# An antibody Fv against a Cetobacterium nucleotidyltransferase family protein

We start with an antibody Fv whose heavy and light chains sit together on a largely helical patch of the target, a nucleotidyltransferase family protein from Cetobacterium.

Target: MLKKDLYSHRSEILEICENEGIKKLMLFGSTAREESSSISDIDFLVEFKTNKSLFKIIALKHKLEDLLQNNVDLLTPDSLSPYFKNDVLKEAEIFYEA

Starting design: VH: EVQLQESGPSLVKPSQTLSLTCSVTGDSSTFIGWSWIRKFPGNKLEYMGYITYSGSTSYHPSLKSRISITRDTSKNQHYLQLSSVTTEDTATYYCANIDGNYWGEGTLVTVSA VL: DIVLTQSPATLSVTPGDSVSLSCRASQSVDDLLHWYQQKSHESPRLLIKYASRLESGIPSRFSGSGSGTDFTLSINSVETEDFGMYFCQQLDDDPTTFGGGTKLEIK

Every structure and binding effect here comes from computer models, not measurement. Numbering runs sequentially along each chain. H: and L: mark the antibody's heavy and light chains, and unprefixed residues are the target's.

Phe55 is surrounded by H:Tyr47, H:Tyr50, H:Ile98, L:Leu91 and L:Thr96. Nearby, H:Ile32 rests on Ile58, and L:Tyr50 on Ala59 and His62. Salt bridges join L:Asp30 to Lys56 and L:Arg53 to Asp66. We compare each variant with the parent sequence, the best design so far.

## 1. L:Tyr50 and L:Leu91

We begin with tryptophan in place of L:Tyr50, which hydrogen-bonds to His62, and asparagine in place of L:Leu91, which touches Phe55. The target is predicted to be bound about as well as before, so the parent sequence stays.

Tryptophan gives up the hydrogen bond but adds Ile58 to its packing, and asparagine still meets Phe55. H:Tyr47 and L:Thr96 lose Phe55, so gains and losses may cancel.

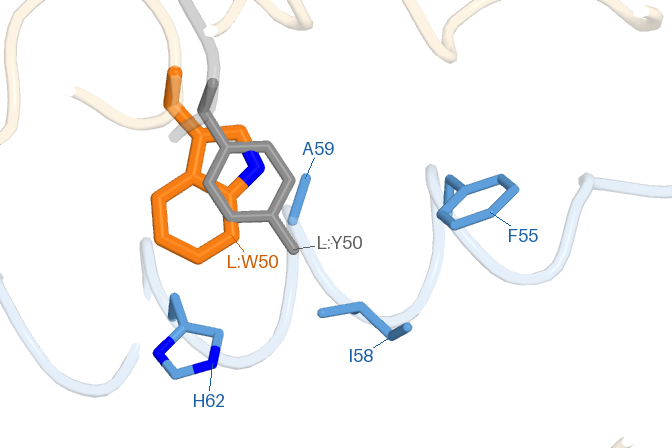
Tryptophan in place of L:Tyr50 near Phe55, Ile58, Ala59 and His62, with the old side chain gray, the new one orange and target residues blue. Dashes in these pictures mark polar contacts in a single prediction; the text goes by what most predictions agree on, which may be fewer bonds.

## 2. L:Arg53

Next comes lysine in place of L:Arg53, the CDR-L2 partner of Asp66. The predicted interaction gains strength, and this becomes the parent sequence.

The salt bridge survives, while H:Ile32 reaches Lys61 and H:Asp99 hydrogen-bonds to His62. Perhaps the slimmer cation lets the heavy chain settle closer.

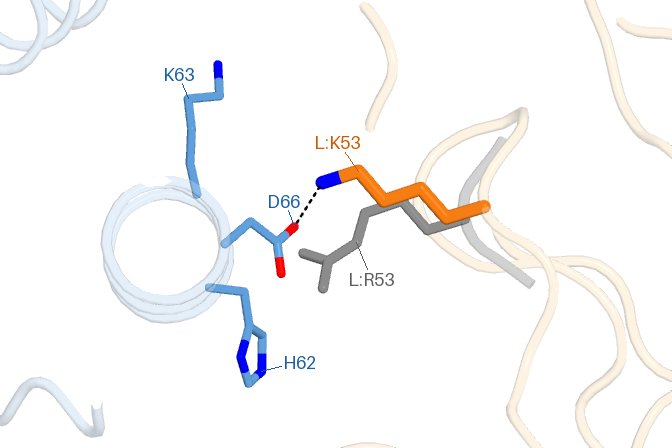
Lysine in place of L:Arg53, with His62, Lys63 and Asp66.

## 3. H:Ser58 and L:Asp93

Here we have alanine in place of H:Ser58 and threonine in place of L:Asp93, neither of which steadily touches the target. The modelled complex appears far less stable, and we keep neither.

Alanine makes no steady contact, and threonine only grazes Ser53. Both H:Tyr47 and H:Tyr50 lose Phe55, which may explain the drop, though we cannot assign it to either mutation.

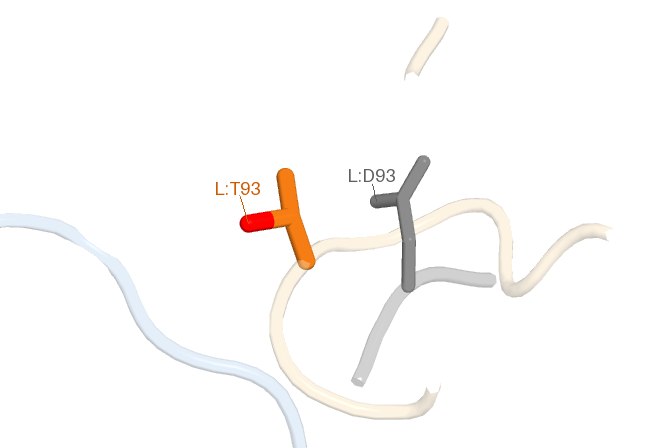
Threonine in place of L:Asp93, with no target residue close enough to draw.

## 4. H:Asp99

Now consider glycine in place of H:Asp99, the CDR-H3 residue that hydrogen-bonds to His62. The predicted interaction is weakened, and aspartate stays.

Glycine has no side chain to offer the histidine. The missing bond is a likely cost, and a floppier loop may be another.

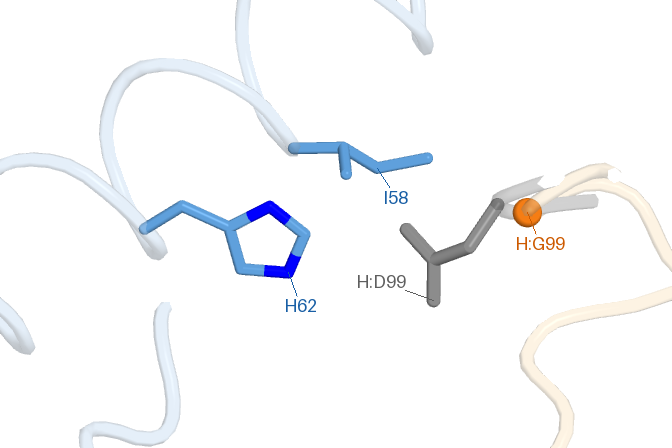
Glycine in place of H:Asp99, with Ile58 and His62.

## 5. H:Gly33

This variant has leucine in place of H:Gly33, a CDR-H1 residue without steady target contact. The target is expected to be bound far worse, so glycine remains.

Leucine reaches Leu54, but the antibody shifts and H:Ile32 loses Lys61. There seems to be little room for bulk here.

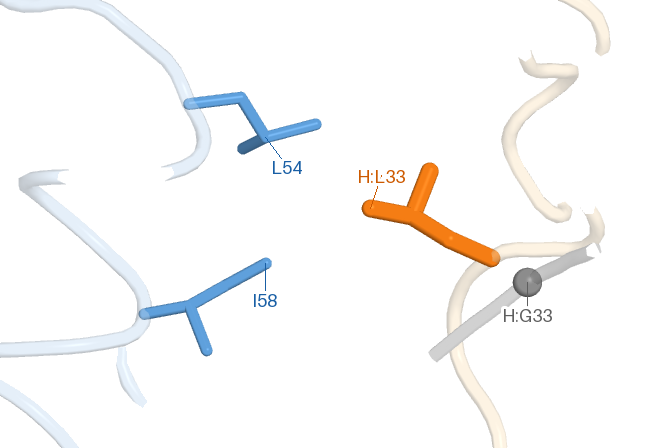
Leucine in place of H:Gly33, with Leu54 and Ile58.

## 6. L:Asp30

Take glutamate in place of L:Asp30, which in the current parent sequence no longer holds Lys56 steadily. The modelled interaction keeps roughly its strength, and the parent sequence stands.

Glutamate finds no steady partner either. The same charge on a longer arm apparently changes little.

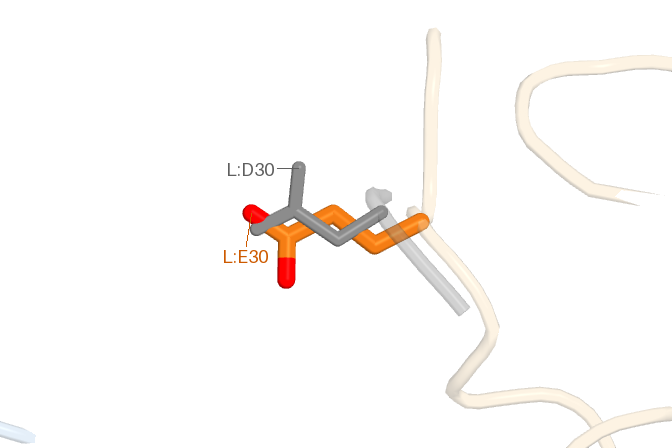
Glutamate in place of L:Asp30, with no target residue within drawing range.

## 7. L:Tyr50

We return to CDR-L2 with valine in place of L:Tyr50, whose ring lies against Ala59 and His62. The computed complex appears far less stable, and tyrosine stays.

Valine keeps only His62. The antibody moves, picking up Asp78, Ser81 and Pro82 through CDR-H2 while H:Ile32 and H:Asp99 lose their partners. Since the tryptophan variant held up, a broad aromatic face probably matters here.

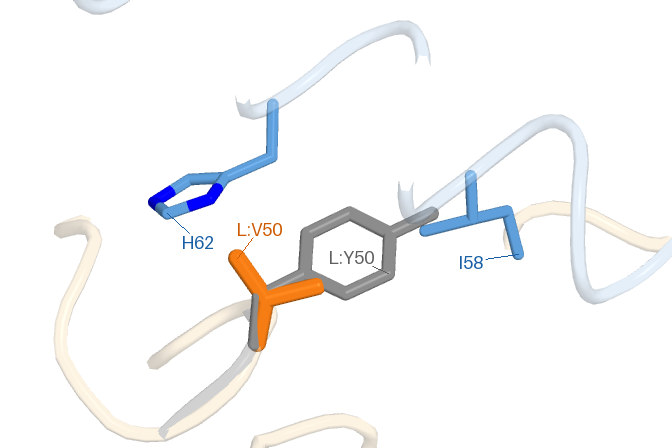
Valine in place of L:Tyr50, with Ile58 and His62 and the old binder laid onto the new pose.

## 8. H:Ile32, L:Lys53 and L:Leu91

This variant combines glutamate in place of H:Ile32, arginine in place of L:Lys53 and glycine in place of L:Leu91. The outgoing residues touch Ile58 and Lys61, Asp66, and Phe55, respectively. The predicted interaction is weakened, and all are set aside.

Glutamate forms a salt bridge with Lys61 and arginine keeps Asp66, but glycine hardly reaches Phe55. Lost packing and the reversal of the helpful lysine mutation could both contribute.

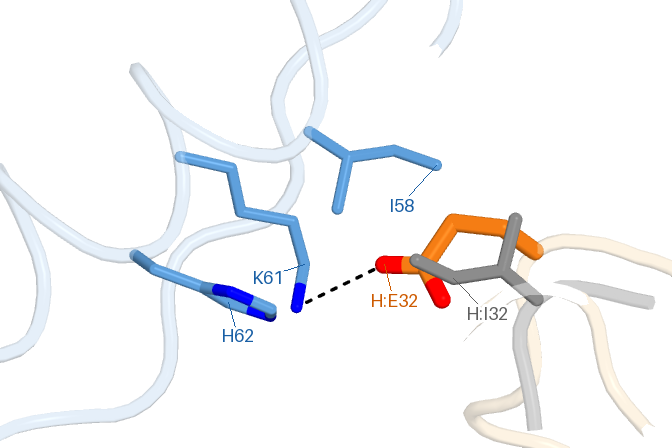
Glutamate in place of H:Ile32, with Ile58, Lys61 and His62.

## 9. L:Leu32

Next is isoleucine in place of L:Leu32, which leans on Lys56 from CDR-L1. The target is predicted to be bound less well, so leucine stays.

Isoleucine meets Ala59 instead, and the heavy chain loses its contacts with Lys61 and His62. Branching closer to the backbone may alter the fit despite the identical size.

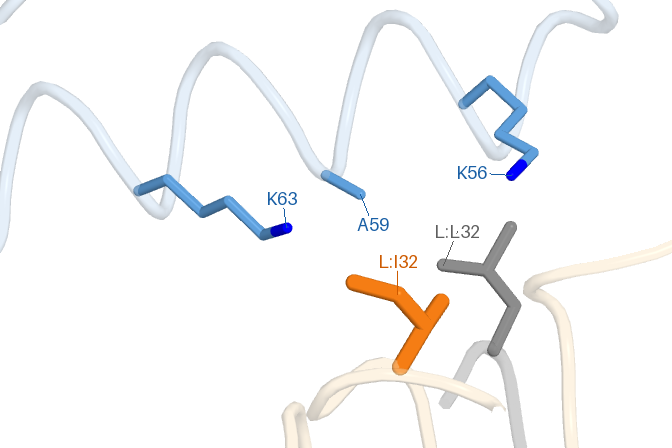
Isoleucine in place of L:Leu32, with Lys56, Ala59 and Lys63.

## 10. L:Leu91

Now we see, on its own, glycine in place of L:Leu91, the CDR-L3 neighbor of Phe55. The modelled interaction loses strength, and we keep leucine.

Glycine merely brushes Ser53, Phe55 and Lys56, and H:Asp99 releases His62. The asparagine variant was tolerated, so the need may be for a side chain that fills this space, not strictly a hydrophobic one.

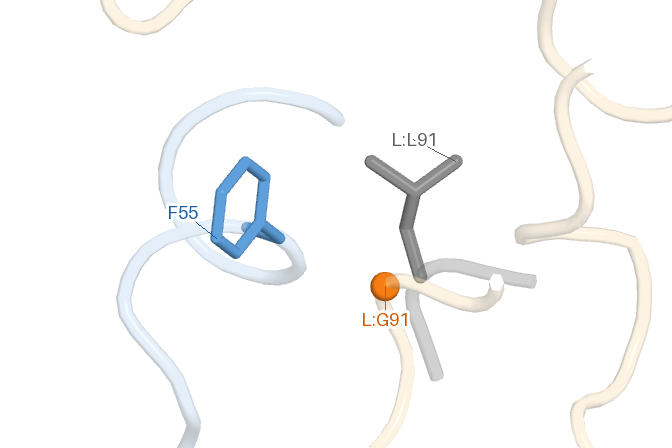
Glycine in place of L:Leu91, beside Phe55.

## 11. H:Ile98, H:Asp99 and L:Leu91

Here are phenylalanine in place of H:Ile98, leucine in place of H:Asp99 and aspartate in place of L:Leu91, positions that touch Leu54, His62 and Phe55, respectively. The computed complex appears less stable, and the parent sequence stands.

Phenylalanine covers Leu54 and Phe55, and the new aspartate meets Phe55, but leucine cannot hydrogen-bond to His62 and the antibody shifts. Crowding or a charge against the Phe55 ring could also be responsible.

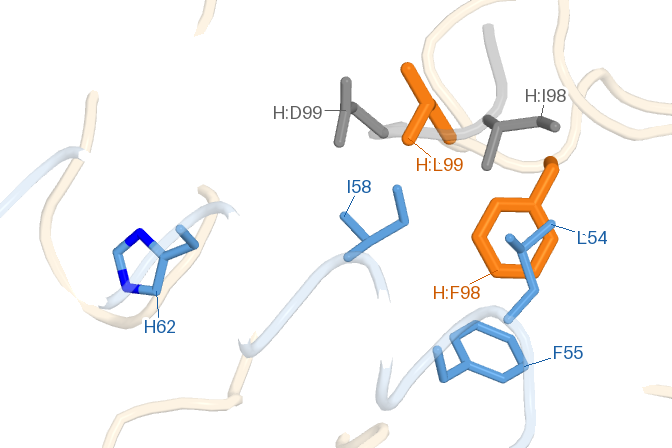
Phenylalanine in place of H:Ile98 and leucine in place of H:Asp99, with Leu54, Phe55, Ile58 and His62.

## 12. H:Thr30 and L:Asp92

Consider arginine in place of H:Thr30, which has no steady contact, and tyrosine in place of L:Asp92, which forms a salt bridge with Lys56. The predicted interaction is strengthened, and both enter the parent sequence.

Arginine pairs with Asp41 and Asp73 and rests on Asn71, though it comes near the like charge of Lys61. Tyrosine packs against Lys56 and adds a backbone hydrogen bond. Together these seem to outweigh the lost salt bridge and the heavy chain's lost contacts with Lys61 and His62.

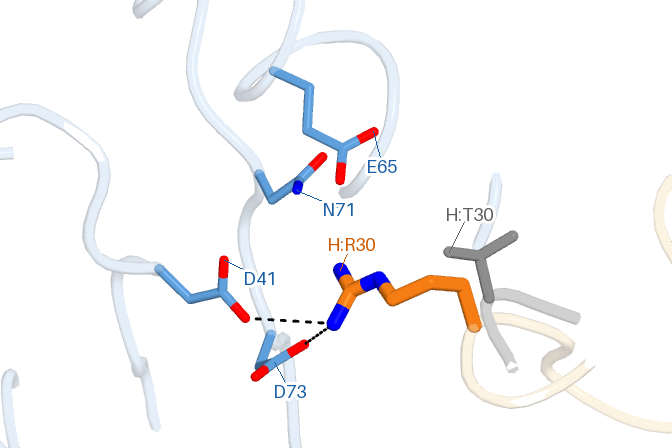
Arginine in place of H:Thr30, with Asp41, Glu65, Asn71 and Asp73.

## 13. H:Tyr53, L:Asp30 and L:Thr96

This variant brings lysine in place of H:Tyr53, glutamate in place of L:Asp30 and serine in place of L:Thr96. The tyrosine skims Leu75, the aspartate has no steady partner, and the threonine touches Phe55. The target is expected to be bound better, and we carry all three forward.

Serine keeps Phe55, while the other new residues make no steady contact. H:Ile32 regains Lys61 and H:Asp99 regains His62, although H:Arg30 loses Asp73. The benefit may be indirect, and the contacts do not single out a cause.

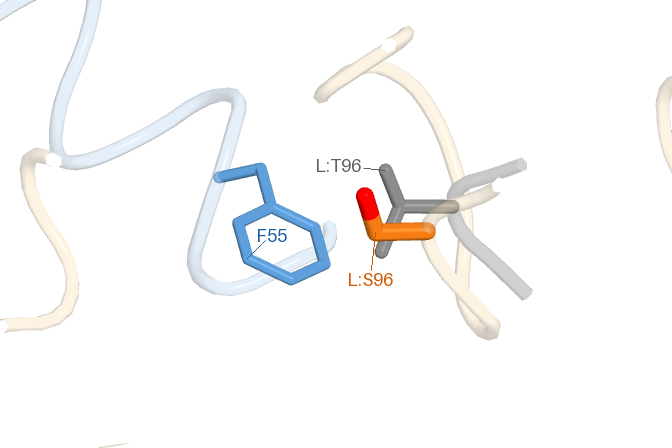
Serine in place of L:Thr96, beside Phe55.

## 14. H:Gly33

On this parent sequence we revisit leucine in place of H:Gly33, which still lacks steady contact. The modelled interaction loses strength, so glycine stays.

Leucine again meets Leu54, and H:Ile98 gains Ile58. The added contacts do not explain the loss, but strain from a bulky residue remains plausible.

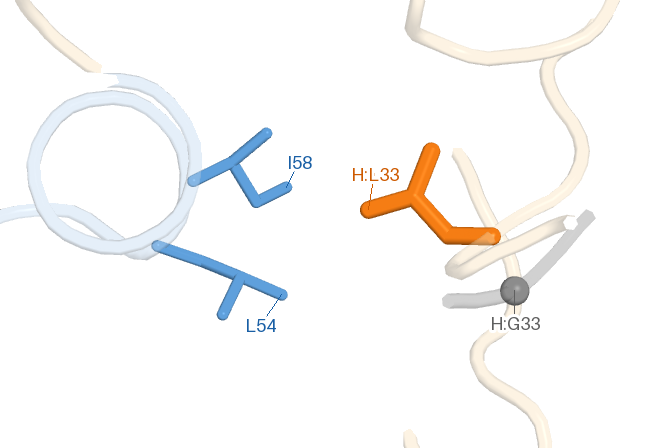
Leucine in place of H:Gly33, near Leu54 and Ile58.

## 15. H:Ser29, H:Gly33 and L:Asp93

Now we have lysine in place of H:Ser29, leucine in place of H:Gly33 and threonine in place of L:Asp93. Only the aspartate has a steady contact, now a salt bridge with Lys56. The computed complex appears less stable, and none is kept.

Lysine finds no partner, leucine meets Leu54, and threonine grazes Phe55. L:Glu30 takes over Lys56, while H:Tyr47 loses Phe55. The leucine was unfavorable alone, so we cannot judge its companions.

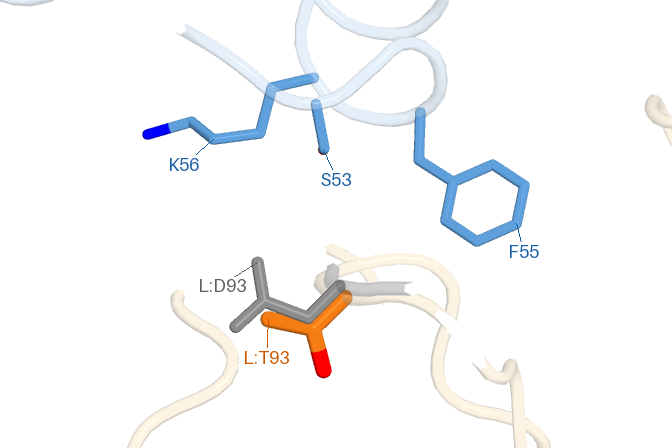
Threonine in place of L:Asp93, with Ser53, Phe55 and Lys56.

## 16. H:Ser28, H:Arg30 and H:Gly100

Take threonine in place of H:Ser28, asparagine in place of H:Arg30 and arginine in place of H:Gly100. Only H:Arg30 engages the target, at Asp41 and Asn71. The predicted interaction is weakened, and the parent sequence stays.

Asparagine just brushes Lys61 and Asn71, the other new residues make no steady contact, and H:Asp99 loses His62. Losing the Asp41 salt bridge is a plausible cause, though it is not isolated.

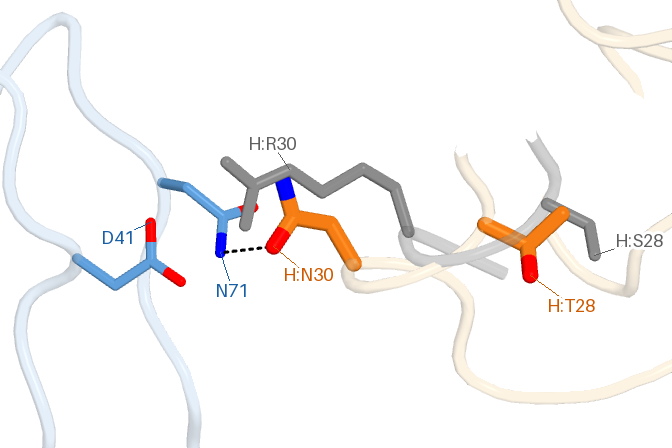
Asparagine in place of H:Arg30 and threonine in place of H:Ser28, with Asp41 and Asn71.

## What this target wants

The best design is variant 13, with a confidently modelled interface and far better predicted binding than the start. It carries H:Arg30, H:Lys53, L:Glu30, L:Lys53, L:Tyr92 and L:Ser96.

Final design: VH: EVQLQESGPSLVKPSQTLSLTCSVTGDSSRFIGWSWIRKFPGNKLEYMGYITKSGSTSYHPSLKSRISITRDTSKNQHYLQLSSVTTEDTATYYCANIDGNYWGEGTLVTVSA VL: DIVLTQSPATLSVTPGDSVSLSCRASQSVEDLLHWYQQKSHESPRLLIKYASKLESGIPSRFSGSGSGTDFTLSINSVETEDFGMYFCQQLYDDPSTFGGGTKLEIK

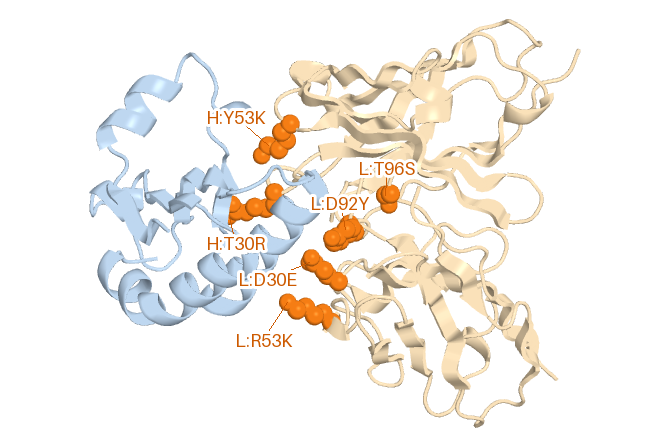
The whole final complex, with the target pale blue, the binder pale orange and side chains that differ from the start as orange spheres.

The predictions favor enclosing Phe55 with uncharged side chains: H:Tyr47, H:Tyr50, H:Ile98, L:Leu91 and L:Ser96. Along the neighboring helical surface, they favor a broad aromatic at L:50 against Ala59 and His62, leucine at L:32, and a hydrogen-bonding aspartate at H:99, with H:Ile32 covering Ile58.

Around the rim, they favor complementary charges, with lysine at L:53 for Asp66 and, on evidence from combined mutations, arginine at H:30 for Asp41. Lys56 is met by tyrosine at L:92 and aspartate at L:93.

They argue against bulk at H:33, a small side chain at L:50, and glycine at L:91 or H:99. An added contact seems to help only when the surrounding fit can accommodate it.